# Reading a Minibinder Interface on Aspartate Kinase

Target, aspartate kinase: MKLNILDSTFSIVKIPPTATIPSWATTCDIFSITRTDEELSIVYPTDCLPINEEFEEVESDWKYIKVEGVLDFGLTGILASLANPLAENKISIFAICTFNMDYLLVKSHSIEKARFVLENEGHSFI
Starting minibinder, the first baseline: GSAIVRLIRAHLEAIRNDPSIEVEEAEVRRVGDDWFILTGLGRWKGGFFSFAAAAPDDDRPEELVEAARAAPTPREKVERILEVLRR

In silico complex, binder last:
């Protein structure tokens, strides 16, 4: 696969499940928002977070690895081919792939090891 | 990290709560003593999606594997995996 490590660093923010989605949470180029009974979870570029807000639960220093290209129904094995070698090397990931959007979330301190592991499996980075 | 497990739980809960999402596959595999890999495939409104996660779980990687193995359908696997991760 052709892979691209995005320049931005991301934070994962947890706020109460009943909260209104903050206006800042949809203004940057890349974000993910998931609401459940237990939380409103926001993955957001760290540099886009509001400076004057204090968040109860924030986990920073995440990177996205983007899978380049258009992925068809062949998604069946693609995420597994990325996740298996990373897990075997003790690198946590979270990934969702849809039509044209395929992103893997990895800790910043693991990103160079992740690159190396994935290159050894035959993937390439642009 | 705990944030990755929270993201996994949130995603699985969103799937559980939306019956229009068809779960076609879900699998948990143990890696070493204290890690798991979760992979899955589904369909929503005619489009395919897949998901994957890998994380440590100091207490219960074998329980995750057993819960998924025992479940009769992919949707039930998601539900049982979520239940274990919430503990």
């Amino acid at each position: 696969m052709k892979l691209n490590i995005l320049d931005s660093t991301f934070s994962i923010v947890k706020i109460p499940p009943t909260a209104t989605i903050p206006s800042w949470a949809t203004t940057c180029d890349i974000f993910s928002i998931t609401r459940t009974d237990e939380e409103l979870s926001i993955v957001y570029p760290t540099d886009c977070l509001p400076i004057n807000e204090e968040f109860e639960e924030v986990e920073s220093d995440w990177k996205y690895i983007k899978v380049e290209g258009v992925l068809d129904f062949g998604l069946t094995g693609i995420l597994a081919s990325l996740a298996n070698p990373l897990a075997e090397n003790k690198i946590s990931i979270f990934a969702i792939c849809t039509f044209n959007m395929d992103y893997l979330l990895v800790k910043s301190h693991s990103i160079e090891k992740a690159r190396f592991v994935l290159e050894n499996e035959g993937h390439s980075f642009i | 990290g705990s944030a990755i497990v929270r993201l996994i739980r949130a995603h699985l809960e969103a799937i559980r709560n939306d019956p229009s999402i068809e779960v076609e596959e879900a699998e948990v595999r143990r890696v070493g003593d204290d890690w798991f890999i979760l992979t899955g495939l589904g369909r929503w409104k005619g489009g395919f999606f897949s998901f994957a996660a890998a994380a440590p779980d100091d207490d219960r990687p074998e329980e995750l594997v057993e819960a998924a193995r025992a479940a009769p359908t992919p949707r039930e696997k998601v539900e049982r995996i979520l239940e274990v991760l919430r503990r």

Every statement about binding here comes from computed structures and predictions, not from experiments.

## The third strand, positions 54 and 52

Q: In the binder's third strand, the mutant carries Ala54Thr. How does it compare with the baseline?

A: Predicted affinity is about the same, so the baseline keeps Ala54. Ala54 rests on target Ala87 and pairs backbone to backbone with target Ile93. Thr54 keeps both contacts, also touches target Ala83 and Ile93 with its side chain, and hydrogen-bonds through that side chain to the backbone of target Ile91 and Ile93. Its own backbone adds a bond to target Ser92. The longer contact list does not explain the flat result.

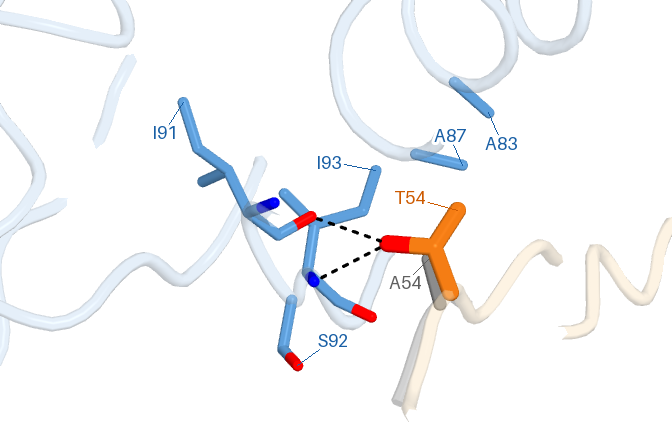
Ala54Thr with target residues Ala83, Ala87, Ile91, Ser92 and Ile93; old side chain gray, new one orange, target blue. These views use one predicted model apiece and draw its polar contacts as dashes; the description keeps to bonds found in a majority of the models.

Q: Two residues earlier on the same strand, the change is Ala52Trp. What happens to the ranking?

A: The mutant ranks worse, and Ala52 stays. Ala52 sits against target Leu79 while its backbone pairs with target Ala95. Trp52 keeps that pairing and spreads over target Leu79, Leu82, Ala83, Ile93, Ala95 and Leu104. More contact does not mean a better prediction here; perhaps so large a side chain is costly to fit where a methyl group sat.

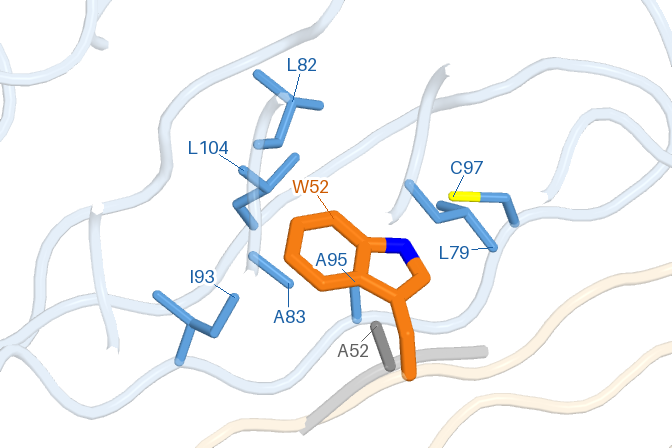
Ala52Trp beside target residues Leu79, Leu82, Ala83, Ile93, Ala95, Cys97 and Leu104.

## The first helix and the first strand

Q: The next mutant combines Leu7Met + Arg9Tyr on the first helix with Ala55Pro on the third strand. Is it a better or a poorer predicted binder?

A: It is a far poorer predicted binder, and none of the three changes is kept. In the baseline, Leu7 lies against target Ile12 and Phe94, while Arg9 and Ala55 only graze target Glu38 and Ser92. The model settles on no trustworthy arrangement for the mutant, so its new contacts cannot be read, and the blame cannot be divided among the three.

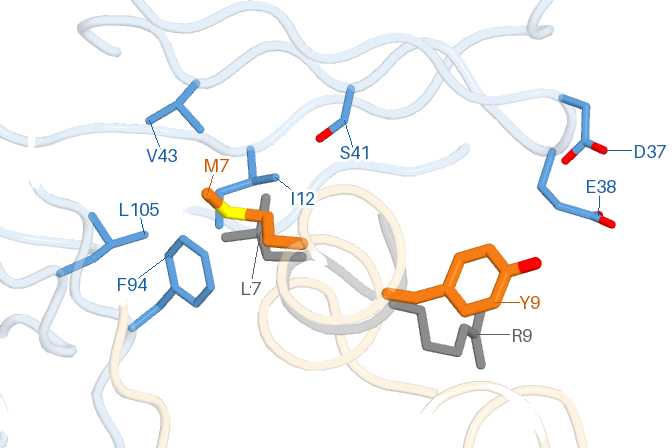
Leu7Met and Arg9Tyr near target residues Ile12, Asp37, Glu38, Ser41, Val43, Phe94 and Leu105.

Q: On the binder's first strand, Val31Arg puts a charged side chain in place of a nonpolar one. Where does it rank?

A: It ranks worse, so Val31 remains. Val31 covers target Ala87 and Glu88. Arg31 gains a salt bridge with target Glu88 but no longer touches target Ala87. Elsewhere, binder Arg6 now rests on target Lys14 and binder Glu13 bonds to target Thr36. The likely reason is that one new charge pair does not repay the lost nonpolar contact.

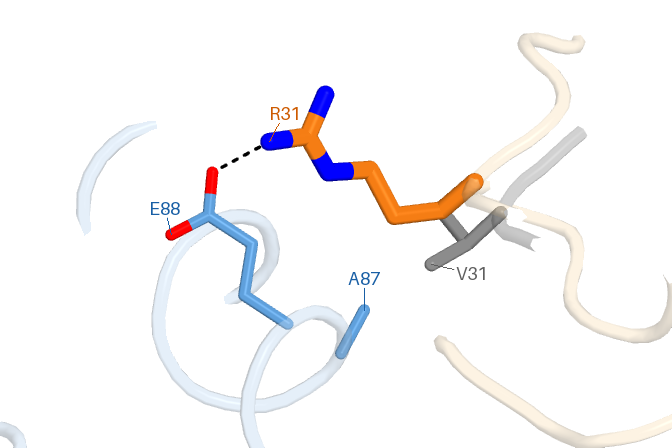
Val31Arg beside target residues Ala87 and Glu88.

Q: Now Arg6Trp + Arg29Lys + Ile37Ser change the helix, the first strand and the second strand together. Does predicted affinity move?

A: It stays about the same, and the baseline is unchanged. Trp6 covers target Ile12, Lys14, Glu57 and Val58, where Arg6 made only slight contact. Lys29 loses the hydrogen bond Arg29 makes to target Asn84, while Ser37 gains one there and gives up the nonpolar contact of Ile37 with target Ala87. Gains and losses may offset each other, but the joint test cannot show which matter.

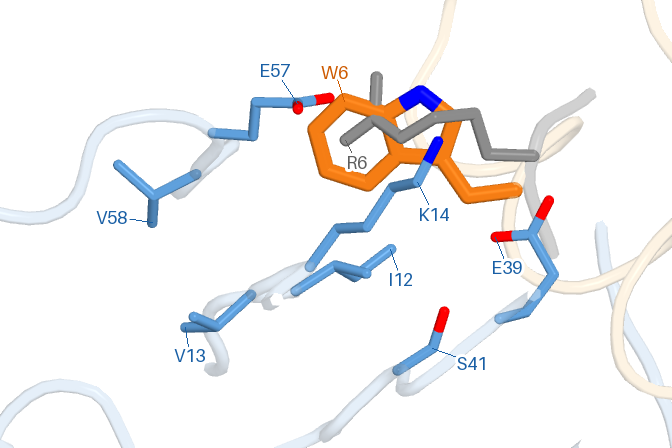
Arg6Trp with target residues Ile12, Val13, Lys14, Glu39, Ser41, Glu57 and Val58.

Q: Further along the first helix, the single change is His11Arg. What does it do to the ranking?

A: There is a predicted gain, and Arg11 is carried forward into a new baseline. His11 sits against target Phe94 and Ile96; Arg11 keeps only Ile96. The contacts shrink while the prediction improves, so they do not explain the result.

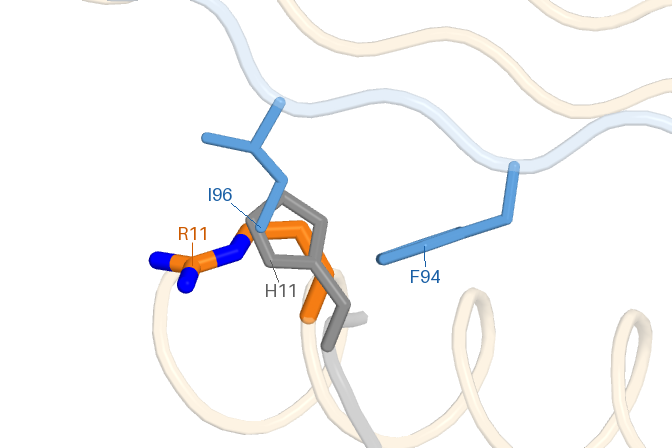
His11Arg beside target residues Phe94 and Ile96.

## The second strand and the far end of the third

Q: With Arg11 in place, the mutant adds Arg6Gln + Ile37Phe + Phe49Tyr. How does it fare?

A: It ranks far worse, and the baseline stays. There, Arg6 forms salt bridges with target Glu39 and Glu59, Ile37 nestles against target Ala83, Asn84 and Ala87, and Phe49 just brushes target Cys97. No reliable pose emerges for the mutant, so which change does the damage remains open.

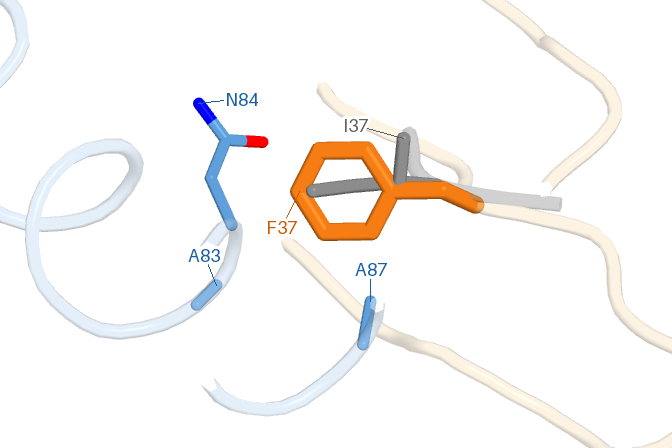
Ile37Phe beside target residues Ala83, Asn84 and Ala87.

Q: Phe49 is next changed alone, to a small polar residue: Phe49Asn. Better or worse?

A: Far worse, in the prediction, so Phe49 is retained. Its contact with the target is slight, a touch on Cys97, yet with Asn49 the model no longer gives a dependable pose. Since so little target contact is at stake, Phe49 may matter more for its aromatic bulk within the binder, though the contacts cannot confirm that.

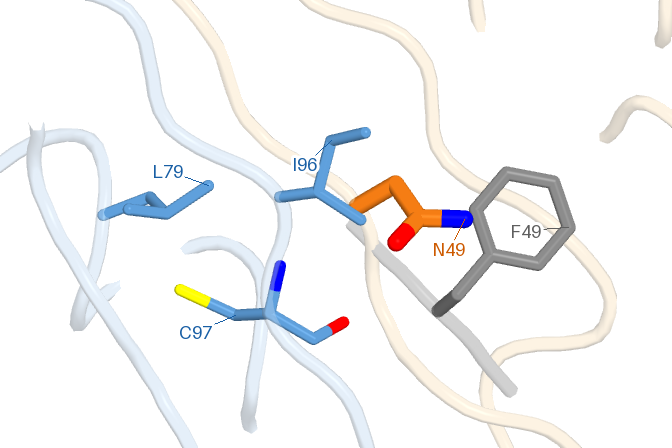
Phe49Asn laid onto the earlier design's pose, with target residues Leu79, Ile96 and Cys97.

Q: Near the end of the third strand, the lone change is Pro56Ile. Does the baseline hold?

A: It does: the mutant is a far poorer predicted binder. Residue 56 merely grazes target Ser92 before and after, so its own contact explains nothing. The visible loss is elsewhere, where binder Ser50 no longer pairs backbone to backbone with target Cys97. Arg11 meanwhile gains contact with target Phe94, which does not rescue the ranking.

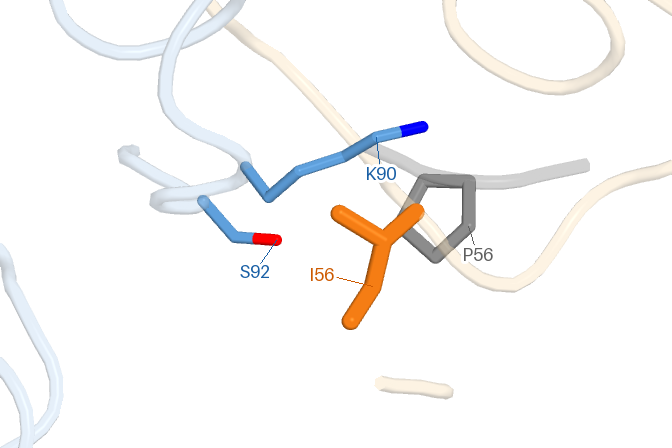
Pro56Ile near target residues Lys90 and Ser92.

## The helix and the strands changed together

Q: Ser2Asn + Glu13Lys on the helix join Ala52Ile on the third strand. What is the verdict on this mutant?

A: A large predicted loss, and the baseline stands. Glu13 lies against target Thr36, uncomfortably close to the like charge of target Asp37; Lys13 instead forms salt bridges with target Asp37 and Glu38. Ile52 reaches target Ala83 and Ala95 as well as Leu79. Asn2 holds no steady contact, where Ser2 had a slight one with target Glu59. Again the backbone pairing of binder Ser50 with target Cys97 disappears. Better charge matching does not save the combination, and no single change can be blamed.

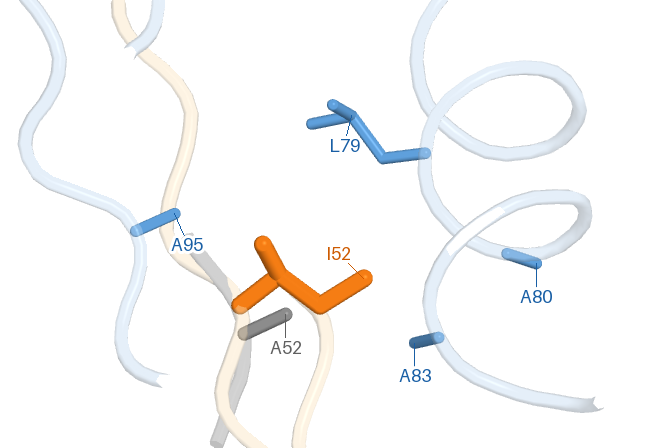
Ala52Ile among target residues Leu79, Ala80, Ala83 and Ala95.

Q: Three positions become isoleucine at once: Leu7Ile + Trp35Ile + Ser50Ile. Where does that leave the ranking?

A: Far below the baseline, which keeps all three original residues. Leu7 covers target Phe94, Trp35 spans target Lys90, Ile91 and Ser92, and the backbone of Ser50 pairs with that of target Cys97. The mutant's pose is too uncertain to interpret. Losing the broad aromatic Trp35 may contribute, but the changes are not separated.

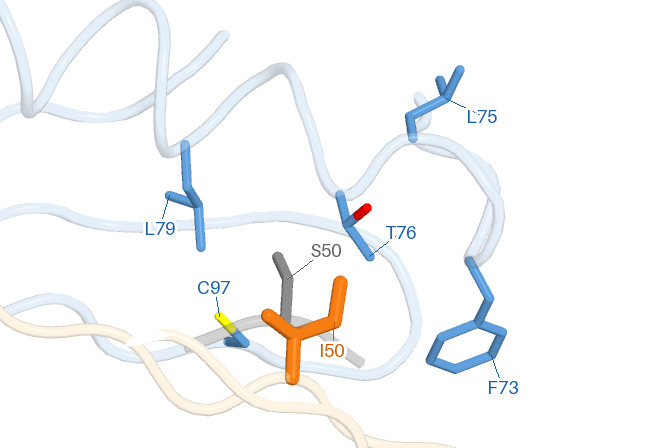
Ser50Ile near target residues Phe73, Leu75, Thr76, Leu79 and Cys97.

Q: Arg6Gln + Glu13Arg + Ile37Leu changes charge on the helix and side-chain shape on the second strand. Does predicted affinity shift?

A: Barely, if at all; it ranks about level and the baseline remains. Gln6 trades salt bridges with target Glu39 and Glu59 for a hydrogen bond to Glu39. Arg13 gains salt bridges with target Asp37 and Glu38. Leu37 touches the same target residues as Ile37: Ala83, Asn84 and Ala87. Binder Leu41 loses its contact with target Thr76. Charge gained at 13 and lost at 6 may roughly cancel.

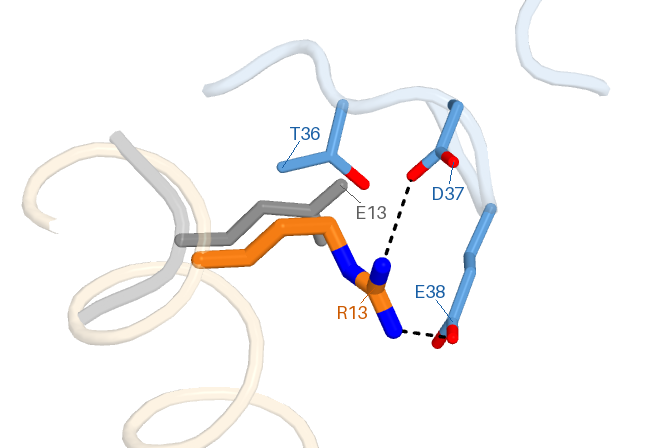
Glu13Arg beside target residues Thr36, Asp37 and Glu38.

Q: On the strands, the mutant combines Ile37Gln + Phe51Tyr + Ala52Ser. How does it compare?

A: It ranks far worse, and nothing carries over. Ile37 sits on target Ala83, Asn84 and Ala87; Ala52 rests on target Leu79 and pairs with the backbone of target Ala95; Phe51 only skims target Leu79, Ala95 and Ile96. The model offers no dependable pose to replace these. All three changes add polarity beside largely nonpolar target residues, which may hurt, but their shares are unknown.

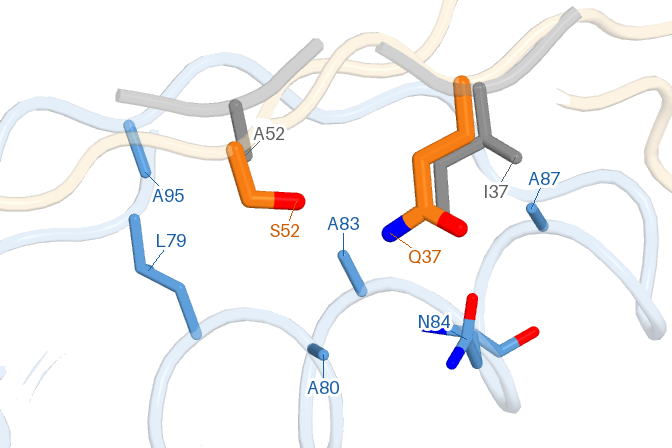
Ala52Ser and Ile37Gln laid onto the earlier design's pose, with target residues Leu79, Ala80, Ala83, Asn84, Ala87 and Ala95.

## The helix face and the aromatic strand positions

Q: Arg11His + Ile37Leu + Phe48Tyr restores an earlier residue on the helix and changes two strand positions. What follows?

A: Predicted affinity is higher, and all three changes enter the new baseline. His11 still touches target Ile96, and Leu37 keeps the contacts of Ile37 with target Ala83, Asn84 and Ala87. The clearest difference is at 48: Phe48 grazes target Cys97, Thr98 and Phe99, whereas Tyr48 settles against target Phe73. That aromatic contact may help, but the gain belongs to the trio.

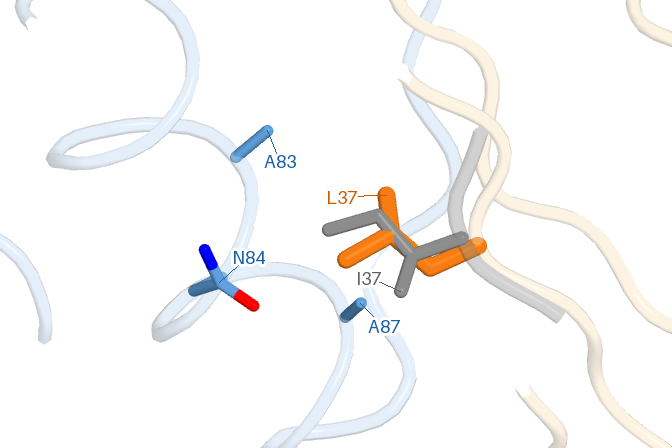
Ile37Leu beside target residues Ala83, Asn84 and Ala87.

Q: From this baseline, the mutant makes Arg6Gln + Glu13His + Tyr48Glu. Is there a change in rank?

A: No clear one, so the baseline stays. Gln6 still rests on target Lys14 and swaps the salt bridges of Arg6 with target Glu39 and Glu59 for a hydrogen bond to target Ser41. His13 bonds to target Asp37. Glu48 leaves target Phe73 and only skims Leu75, Cys97, Thr98 and Phe99. Elsewhere, binder Arg9 gains a salt bridge with target Glu39, Leu7 reaches target Val43, and Ala10 touches Glu39. These gains may balance the lost aromatic contact.

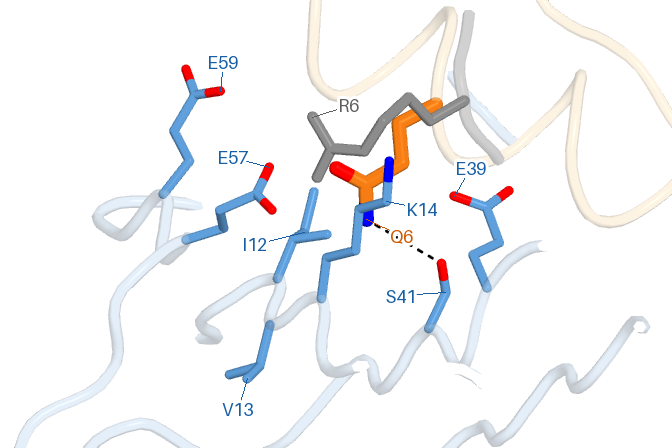
Arg6Gln among target residues Ile12, Val13, Lys14, Glu39, Ser41, Glu57 and Glu59.

Q: Leu7Phe + Arg29Ala + Ala52Glu touches the helix, the first strand and the third. How does the prediction respond?

A: With a steep loss; the baseline keeps all three residues. Leu7 covers target Ile12 and Phe94, Arg29 bonds to target Asn84 and forms a salt bridge with Glu88, and Ala52 rests on Leu79. No trustworthy mutant pose shows what replaces them. Ala29 cannot carry the charge of Arg29, and Glu52 brings charge to a nonpolar spot; either could contribute.

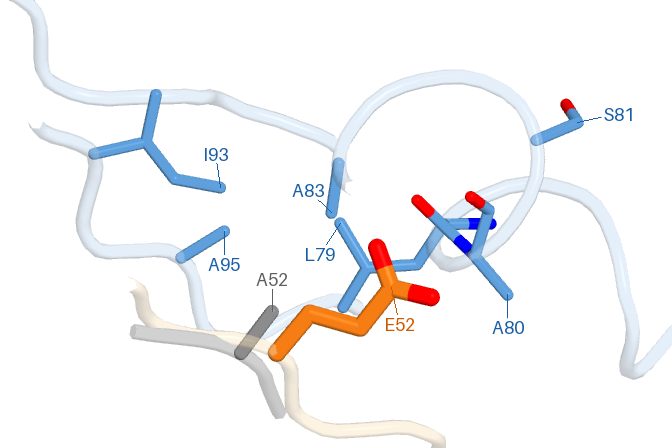
Ala52Glu laid onto the earlier design's pose, with target residues Leu79, Ala80, Ser81, Ala83, Ile93 and Ala95.

Q: Next come Ile8Val + Leu37Tyr + Tyr48Phe. Does the mutant displace the baseline?

A: No, it is a poorer predicted binder. Val8 keeps the contact of Ile8 with target Phe94. Tyr37 holds target Ala83, Asn84 and Ala87 and adds a hydrogen bond to Asn84, but binder Arg29 loses its own bond there and Val31 leaves Ala87. Phe48 moves from target Phe73 to Leu75. The bulk of Tyr37 may disturb its surroundings, though the test does not isolate it.

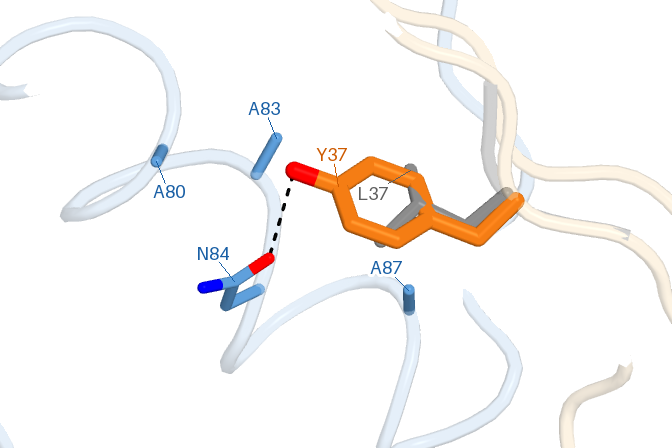
Leu37Tyr beside target residues Ala80, Ala83, Asn84 and Ala87.

Q: Arg29Ile + Phe49Met + Arg86Gln removes two positive charges and an aromatic ring. Where does it land?

A: It ranks worse, and the baseline holds. Ile29 loses both the hydrogen bond to target Asn84 and the salt bridge with Glu88. Gln86, on the third helix, loses the salt bridge of Arg86 with target Glu38. Met49 grazes target Cys97 and Thr98 just as Phe49 does. Small new contacts, binder Thr39 on target Ala80 and Tyr48 on Gly74, come with the loss of Leu37 from Ala87. The missing charge pairs are a plausible cause, not a proven one.

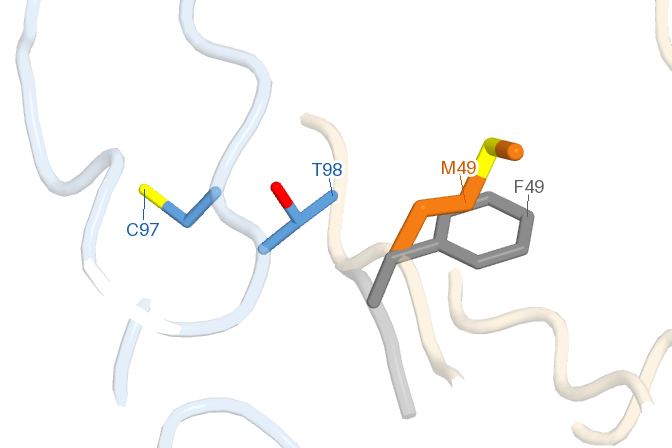
Phe49Met near target residues Cys97 and Thr98.

Q: Arg6Gln + His11Arg + Phe49Tyr returns to three positions already seen. What does the mutant do?

A: It is a better predicted binder, and all three changes are carried forward. Gln6 gives up salt bridges with target Glu39 and Glu59 but also ends the like-charge closeness to Lys14, touching Lys14 and Glu39 and bonding to Ser41. Arg11 bonds to target Thr34 and covers Phe94 and Ile96. Tyr49 makes only slight contact with Ile96, Cys97 and Thr98. Elsewhere, binder Trp44 gains target Phe99, and the backbone of Tyr48 bonds to Thr98. The added polar contacts may help, but credit stays shared.

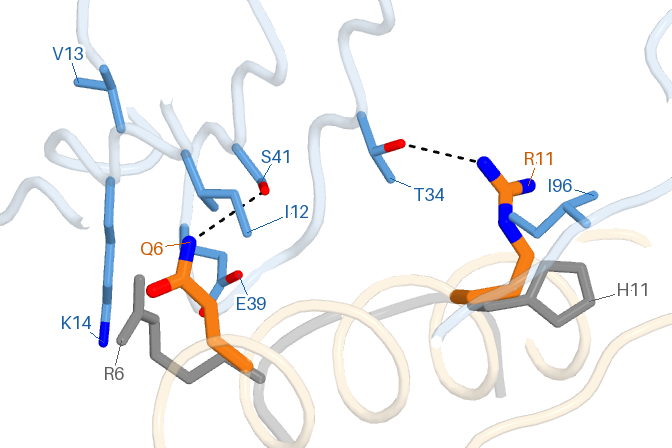
Arg6Gln and His11Arg among target residues Ile12, Val13, Lys14, Thr34, Glu39, Ser41 and Ile96.

## The final design and what this target wants

This last mutant is the overall best and ranks far better than the start. It differs by Arg6Gln, His11Arg, Ile37Leu, Phe48Tyr and Phe49Tyr.

Final design: GSAIVQLIRARLEAIRNDPSIEVEEAEVRRVGDDWFLLTGLGRWKGGYYSFAAAAPDDDRPEELVEAARAAPTPREKVERILEVLRR

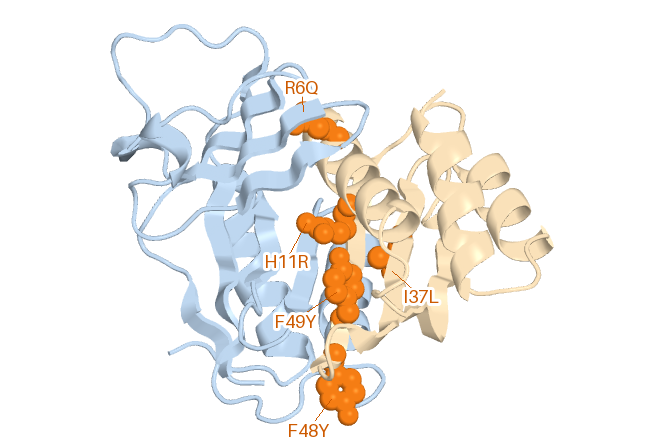
The whole final complex, with the target pale blue, the binder pale orange and the side chains that differ from the start as orange spheres.

The predictions favor a nonpolar helix face: binder Ile4, Leu7 and Ile8 against target Ile12, Trp62, Ile93 and Phe94. Leu7 looks worth keeping, since Met, Ile and Phe there all came with large losses, though always alongside other changes. Arg11 gained when tested alone, yet His11 later returned within a better trio, so that preference depends on context.

On the third strand, backbone pairing of binder residues 50, 52 and 54 with target Cys97, Ala95 and Ile93 seems central. Small, nonpolar Ala52 is favored: Trp alone ranked worse, and Ile, Ser and Glu fell within far poorer combinations. Position 54 accepts Thr without a clear change. Pro56 is best left alone. Position 49 favors an aromatic residue; Asn alone was a large loss, while Tyr appeared in both a poor and a good combination. Tyr48 offers aromatic contact with target Phe73, but its separate value is untested.

Near target Ala87 and Glu88, nonpolar Val31 is preferred to Arg. Leu37 suits the neighboring patch; Phe, Gln and Tyr came with losses, although Ser was neutral in its combination. Arg29 and Arg86 plausibly serve target Glu88 and Glu38, and Lys at 29 was tolerated. Positive residues at 13 matched the target's acids without any ranked gain. The broad caution is to avoid bulk or charge at small nonpolar sites, and not to take a longer contact list as a promise of stronger predicted binding.